# An antibody Fv against Cys-tRNA(Pro)/Cys-tRNA(Cys) deacylase

An arginine sits in a surface loop of Cys-tRNA(Pro)/Cys-tRNA(Cys) deacylase, offering both a positive tip and a long aliphatic stem. With the neighbouring helices and strands, it forms the site that this antibody Fv faces. All structures and binding outcomes here come from computation, not measurement.

Target sequence: MLRKHQVSFEEHPYPYEEHGGTSVSARELGVPEHAVVKTLVMQDEAARPMIVLMHGDCKVSTKNLARSIGCKSVEPCKPEVAQRHSGYLIGGTSPFSTRKAMPVYVEQSILDLPRIYINGGRRGFLVSLAPQVLIDLLKAKPVQCALQD

Starting Fv: VH: DVQLQESGPSLVKPSQTLSLTCSVTGDSITRGSWSWIRKFPGNRLEYMGYVDDRGGGKYNPSLKSRISITRDTSKNQYYLDLNSVTTEDTATYYCANLNRGYWGQGTLVTVSA VL: DIVLTQSPATLSVTPGNSVSLSCRASQSIGWNLHWYQQKSHESPRLLIKFANFLQSGIPSRFSGSGSGTDFTLSINSVETEDFGMYFCQQRSLGNTTFGGGTKLEIK

Predicted structure:
Amino acid sequence: MLRKHQVSFEEHPYPYEEHGGTSVSARELGVPEHAVVKTLVMQDEAARPMIVLMHGDCKVSTKNLARSIGCKSVEPCKPEVAQRHSGYLIGGTSPFSTRKAMPVYVEQSILDLPRIYINGGRRGFLVSLAPQVLIDLLKAKPVQCALQD
Amino acid sequence: DVQLQESGPSLVKPSQTLSLTCSVTGDSITRGSWSWIRKFPGNRLEYMGYVDDRGGGKYNPSLKSRISITRDTSKNQYYLDLNSVTTEDTATYYCANLNRGYWGQGTLVTVSA
Amino acid sequence: DIVLTQSPATLSVTPGNSVSLSCRASQSIGWNLHWYQQKSHESPRLLIKFANFLQSGIPSRFSGSGSGTDFTLSINSVETEDFGMYFCQQRSLGNTTFGGGTKLEIK
Repeated sequence: MLRKHQVSFEEHPYPYEEHGGTSVSARELGVPEHAVVKTLVMQDEAARPMIVLMHGDCKVSTKNLARSIGCKSVEPCKPEVAQRHSGYLIGGTSPFSTRKAMPVYVEQSILDLPRIYINGGRRGFLVSLAPQVLIDLLKAKPVQCALQD
Repeated sequence: DVQLQESGPSLVKPSQTLSLTCSVTGDSITRGSWSWIRKFPGNRLEYMGYVDDRGGGKYNPSLKSRISITRDTSKNQYYLDLNSVTTEDTATYYCANLNRGYWGQGTLVTVSA
Repeated sequence: DIVLTQSPATLSVTPGNSVSLSCRASQSIGWNLHWYQQKSHESPRLLIKFANFLQSGIPSRFSGSGSGTDFTLSINSVETEDFGMYFCQQRSLGNTTFGGGTKLEIK
């Protein structure tokens, strides 16, 4: 998807640790965890899937997210459900080229960063790019739903 | 604190090249994108283009390759060159980092015979 | 190119009253609309990013709304310091444009 649309990006492989999360990738790449973006597969009250992009060091306020998108509730998908919708293994979930098209929501403060680091579609693999790519390529809707971890 | 300051001639003759410098202090021009914007008489703003963190950039199509935006990272400066100017290029020119909300104070350039 | 049309061109208001400024895009830009204020002899100041996200240091009487093609900047209880020019801006894959501006002036 990124190469097909001529998006400027850099690849960043790193040693993967099971259950290490964004803190491990931030450590290995020498970048702030706040600039590492986690890709969360969530669902509304009708089990309709969505992607939520969040700072690695923040949690999602499900109350604020549900209010912003106009649904009753949101919750994380179970790992096997998330893999089915996205087409990626847990720990390698990318918002780019998912198996099923899903709405994409992005924490608005991510868009203030000069560069972000986001999973490229497999474990131990990030890409870095300008955050505007999320708006232009994924049509992500900015939301304010970050909670400090 | 981050400061941007435009410098260059205030008067340019038609058909010449307008050349401006933006000097940046308090941040590195190797971070993010750095732009030129101009304001015409009558308060109309026009985005001219930018130079990015890799030294590349993109320009407003209406300026049709008369424009060049370059940088010198050793001086922490970036530049505007606008070729073949006419009186319609009379404007206040700003350098800016739009993502971070930084703007210079602007410099008026008059194009007159 | 995406054209941003601001209306009205001039808006006269008595301090203390509330106003709304319109920006309409020639095609859908989603949420990719930003608002600036520019007072005489000053550089533009960013007020709102992405339609409705108020920037730090900007008074809470400013707010933004809208998506797609129709966007609004609202000022609750206008103060004398608010008079000046207001511009909307959009960015799309490096193709940035500004609206023609609305002058907010004292009635």

Antibody residues carry H: for the heavy chain or L: for the light chain, and are numbered sequentially along each. Target residues have no prefix.

At the start, H:Asp53 forms a salt bridge with that arginine, Arg115, and L:Lys49 forms one with Asp112. L:Phe50 and L:Phe53 cover a largely hydrophobic patch that includes Leu111, Ile135, Pro142 and Val143. Each trial applies its swaps to the working design, the best so far, and is judged against it.

## CDR-L3 beside Gln132

The first trial is L:Arg91Lys, where the arginine just brushes Gln132 and Asp136. Predicted binding deteriorates, and the working design stays as it is. The lysine variant cannot be placed reliably on the target. Since the charge is unchanged, arginine's reach or its broad hydrogen-bonding head may be what matters.

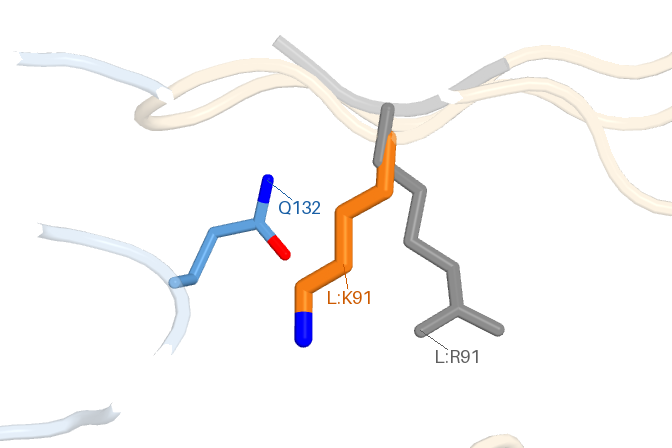
L:Arg91Lys beside Gln132, with the old side chain in gray, the new one in orange and the target in blue. Dashes in these pictures mark polar contacts in a single prediction; the description keeps to bonds found in a majority of the models.

## The heavy chain around Pro114 and Arg115

H:Gly57Thr changes a CDR-H2 glycine that makes no lasting contact with the target. With this swap, the Fv is expected to bind better, so it joins the working design. The threonine makes no lasting contact either, leaving the gain unexplained, though replacing a flexible glycine could steady the loop.

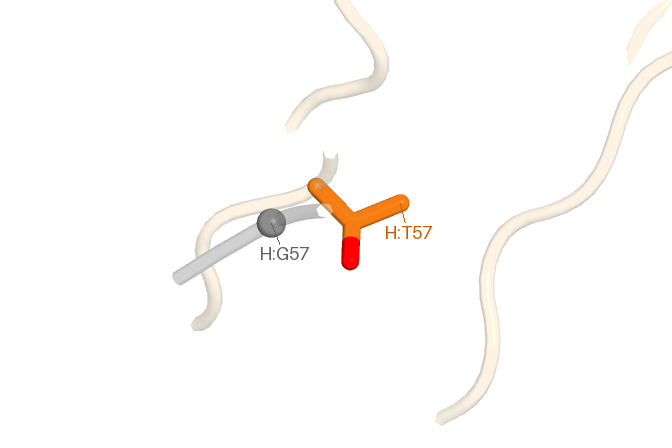
H:Gly57Thr, with no target residue near enough to be drawn.

In CDR-H1, H:Gly32Val replaces a glycine that grazes Pro114. Here the swap lowers predicted binding and is dropped. No dependable model of the complex emerges. A branched side chain may not fit, or the loop may need a backbone shape that glycine adopts more easily.

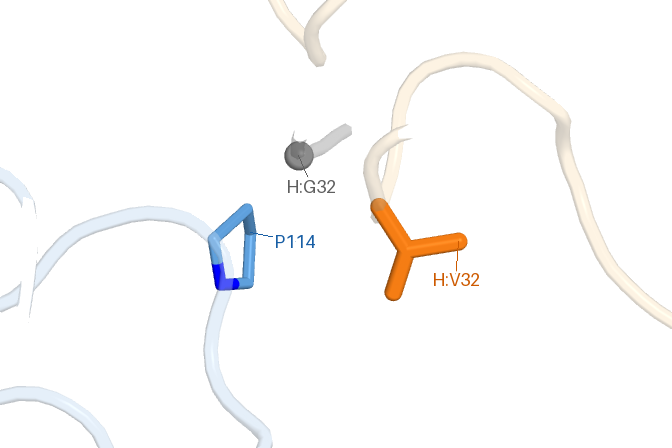
H:Gly32Val next to Pro114.

H:Arg54Ser alters a CDR-H2 arginine that lies against Glu10 and Arg115, forming a salt bridge with the former while holding its positive charge close to the latter. Introduce serine and you get a large decline in predicted binding, so the swap is discarded. The variant has no trustworthy bound arrangement. Serine removes the repulsion, but is probably too small to preserve the packing or make up for the salt bridge.

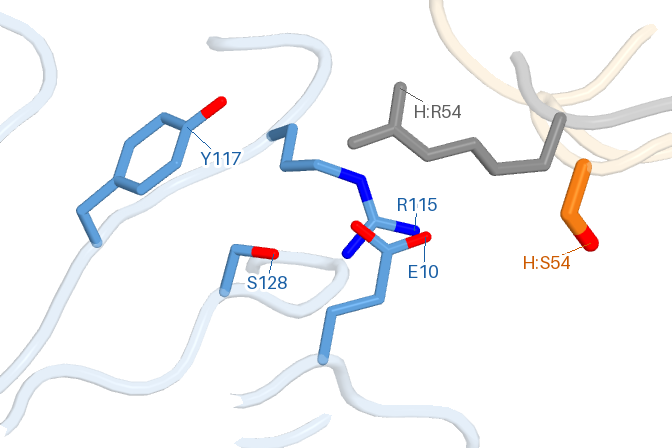
H:Arg54Ser among Glu10, Arg115, Tyr117 and Ser128.

The next trial is H:Arg54Leu, replacing the same arginine against Glu10 and Arg115. This Fv is predicted to bind far more strongly and becomes the working design. Leucine gives up the salt bridge but still rests against both residues. Read alongside serine, this suggests that the position benefits from nonpolar bulk without a positive charge next to Arg115.

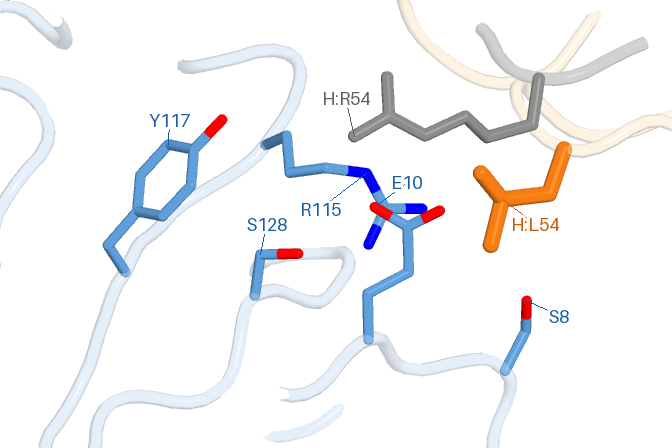
H:Arg54Leu among Ser8, Glu10, Arg115, Tyr117 and Ser128.

## The rim of the site in CDR-L1 and CDR-H2

L:Gly30Tyr puts a ring on a CDR-L1 position that has no regular target partner. Predicted binding remains comparable, and the glycine stays. The tyrosine does lean on Lys139, but a contact at the edge, probably with a mobile side chain, seems to be worth little.

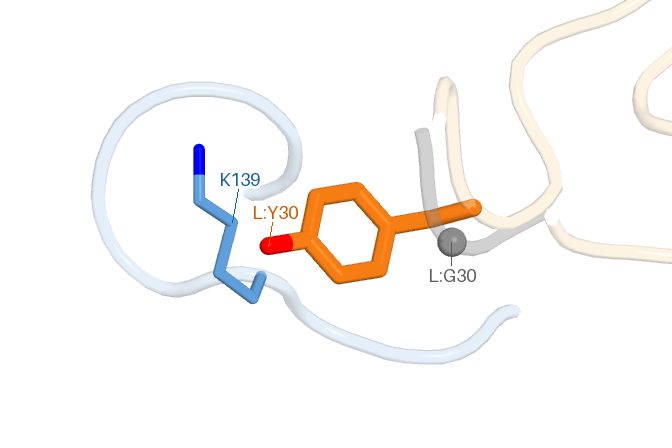
L:Gly30Tyr next to Lys139.

One trial combines H:Gly56Lys in CDR-H2 with L:Ile29Leu in CDR-L1, and neither original residue keeps up a contact with the target. If both swaps are made, the Fv is expected to bind better, and both are carried forward. The lysine skims Ser8, the leucine stays out of contact, and H:Asn99 gains a hydrogen bond to the backbone of Leu113. The Fv may be seated a little differently, but neither swap can be credited alone.

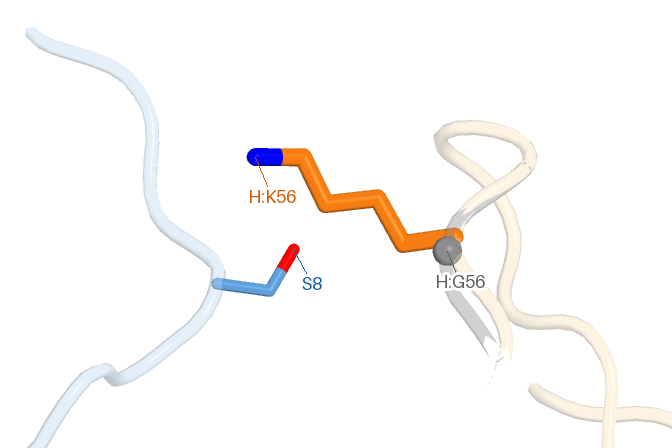
H:Gly56Lys near Ser8.

## Facing the Arg115 loop

H:Asp53Glu lengthens the CDR-H2 acid that lies along Arg115 and pairs with its charge. Here the swap sharply lowers predicted binding and is rejected. Glutamate keeps both interactions, yet H:Arg31 loses its contact with Pro114, and H:Asn99 loses its hydrogen bond to the Asp112 backbone. The extra methylene likely preserves the salt bridge at the cost of shifting the neighbouring loops.

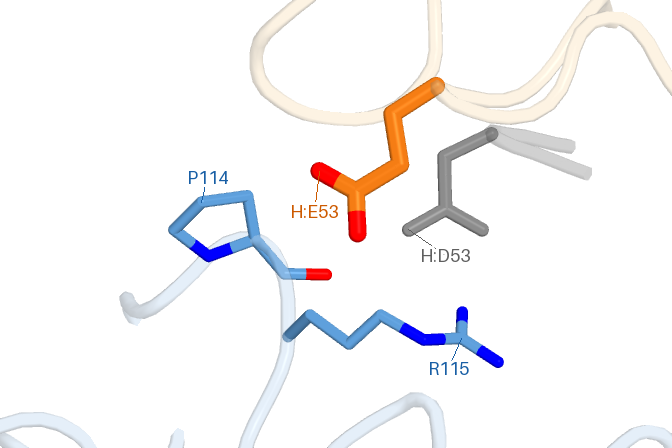
H:Asp53Glu beside Pro114 and Arg115.

H:Arg31Lys and H:Asp53Gly come together, replacing the CDR-H1 arginine that rests on Pro114 and the aspartate paired with Arg115. Introduce both and you get a steep decline in predicted binding, so neither is kept. The complex can no longer be modelled with confidence. Removing the salt bridge is a plausible cause, but the lysine's share cannot be separated out.

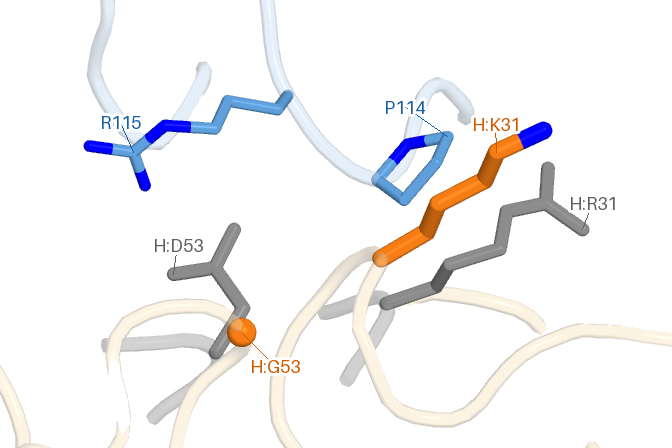
H:Asp53Gly and H:Arg31Lys near Pro114 and Arg115.

H:Leu54Tyr enlarges the leucine, which now nestles against Ser8, Glu10 and Arg115. This Fv is predicted to bind far more weakly than the working design, which keeps its leucine. Tyrosine retains those contacts, reaches Phe9, and hydrogen-bonds to Arg115 and Ser128, but H:Asn99 loses its bond to the Asp112 backbone. The ring may be bulky enough to unseat the heavy chain. With serine apparently too small and arginine charged, a medium nonpolar side chain looks the best fit.

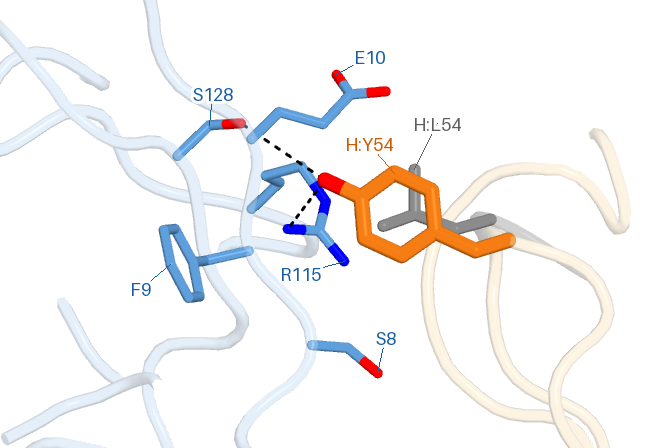
H:Leu54Tyr among Ser8, Phe9, Glu10, Arg115 and Ser128.

## CDR-H1 and CDR-H3 between the loop and the Gln132 helix

H:Ser33Arg replaces a CDR-H1 serine with no persistent target contact. Predicted binding deteriorates, and the serine stays. The arginine makes only glancing contact with Ala130 and Gln132, while L:Leu93 comes away from Gln132 and Val133. The long side chain probably disturbs more useful packing than it supplies.

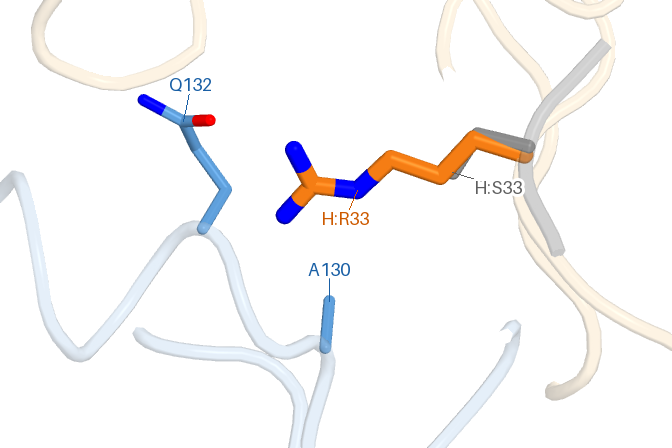
H:Ser33Arg near Ala130 and Gln132.

In CDR-H3, H:Asn99Gln extends an amide that hydrogen-bonds to the backbone of Leu111, Asp112 and Leu113. With this swap, the Fv is expected to bind better, and the working design takes it up. Glutamine keeps the bonds to Leu111 and Leu113 and lies against Asp112 instead of bonding to its backbone. L:Arg91 also gains a hydrogen bond to Gln132. The longer amide may let both chains settle more comfortably, so the Asp112 backbone bond is apparently replaceable.

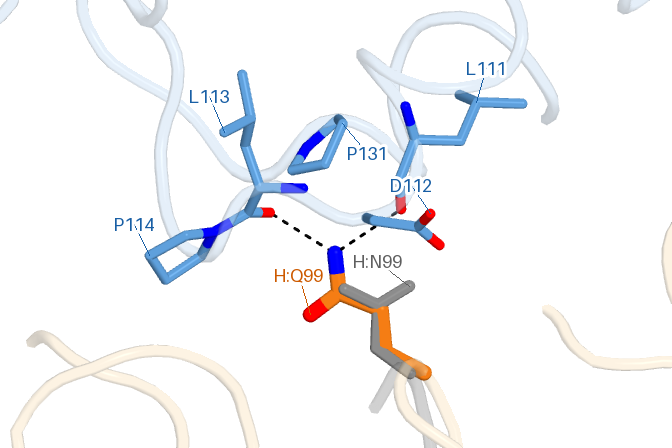
H:Asn99Gln among Leu111, Asp112, Leu113, Pro114 and Pro131.

## CDR-L3 along Gln132, Val133 and Asp136

L:Leu93Ser shrinks a leucine that covers Gln132, Val133 and Asp136 and hydrogen-bonds to Asp136 through its own backbone. Here the swap lowers predicted binding and is set aside. The backbone bond survives, but the packing disappears, as does the bond from L:Arg91 to Gln132. Leucine's nonpolar bulk probably holds this loop against the helix.

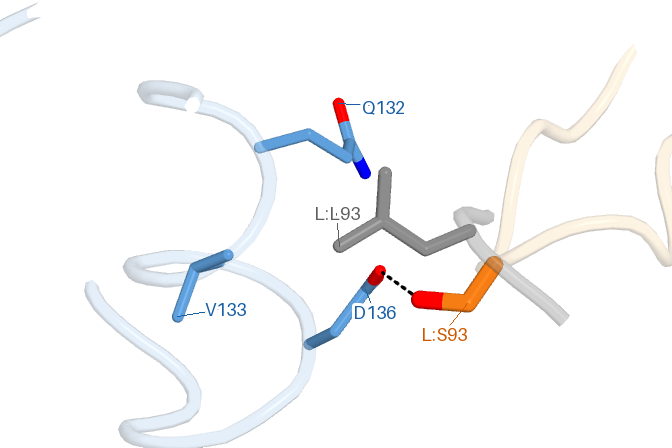
L:Leu93Ser facing Gln132, Val133 and Asp136.

L:Ser92Lys changes the adjacent serine, which lightly touches Gln132 and Asp136. Introduce lysine and you get a decline in predicted binding, so the serine is retained. The lysine only grazes Asp136, forming no salt bridge, and L:Arg91 again loses its bond to Gln132. A nearby opposite charge seems of little use when the geometry does not let the two pair.

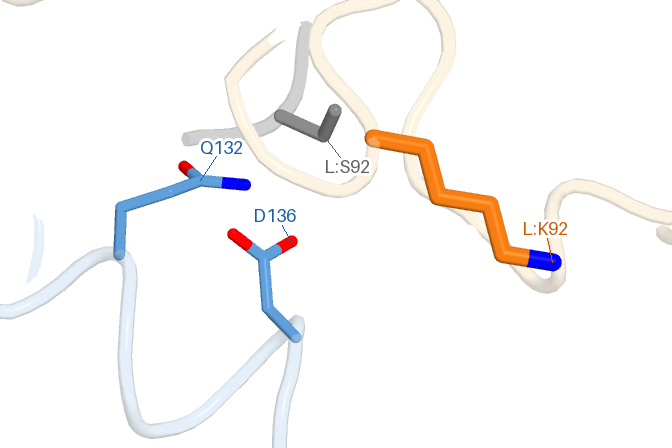
L:Ser92Lys near Gln132 and Asp136.

L:Gly94His replaces a glycine in faint contact with Asp136. This Fv is predicted to bind about as strongly as the working design, which remains unchanged. The histidine just brushes the target's His5, suggesting a peripheral position with room to spare but little to grip.

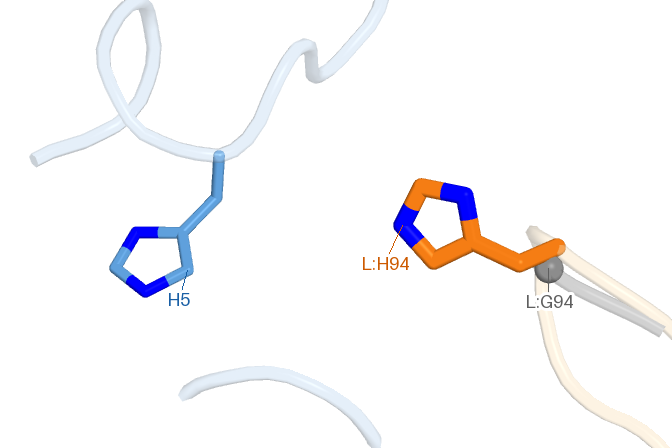
L:Gly94His near His5.

## The whole interface

The best design carries H:Arg54Leu, H:Gly56Lys, H:Gly57Thr, H:Asn99Gln and L:Ile29Leu. It is predicted to bind far better than the starting Fv, and its interface is modelled with confidence.

Final Fv: VH: DVQLQESGPSLVKPSQTLSLTCSVTGDSITRGSWSWIRKFPGNRLEYMGYVDDLGKTKYNPSLKSRISITRDTSKNQYYLDLNSVTTEDTATYYCANLQRGYWGQGTLVTVSA VL: DIVLTQSPATLSVTPGNSVSLSCRASQSLGWNLHWYQQKSHESPRLLIKFANFLQSGIPSRFSGSGSGTDFTLSINSVETEDFGMYFCQQRSLGNTTFGGGTKLEIK

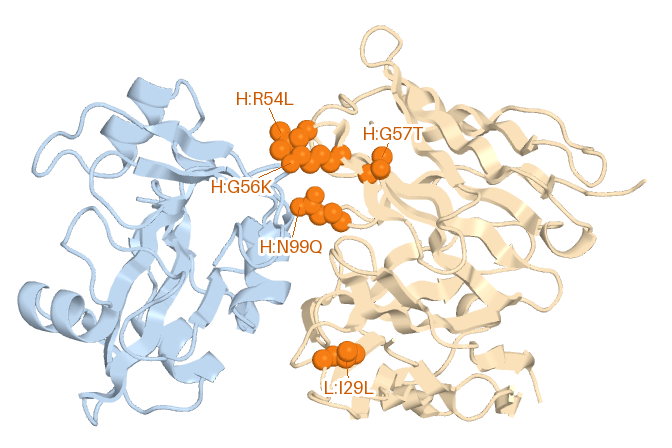
The final complex, with the target in pale blue, the Fv in pale orange and the side chains that differ from the start as orange spheres.

Around Arg115, the predictions favor a short acid at H:53 for the salt bridge and a medium nonpolar side chain at H:54. At H:99 they favor glutamine, whose amide reaches the backbone of Leu111 and Leu113. Along the Gln132 helix, they favor arginine at L:91 for hydrogen bonding and leucine at L:93 for packing. Threonine at H:57, and H:Lys56 together with L:Leu29, also help in the models, perhaps indirectly.

L:Phe50 and L:Phe53 on the hydrophobic patch, L:Trp31 against Lys141, and L:Lys49 paired with Asp112 also contribute contacts, though no trial tests them.

The predictions argue against a longer acid at H:53, a tiny, positive or large aromatic side chain at H:54, and added bulk at H:32, H:33 or L:92. Extra contacts at the rim bring no predicted gain at L:30 or L:94. This site appears to reward side chains that fit while leaving their neighbours' contacts in place.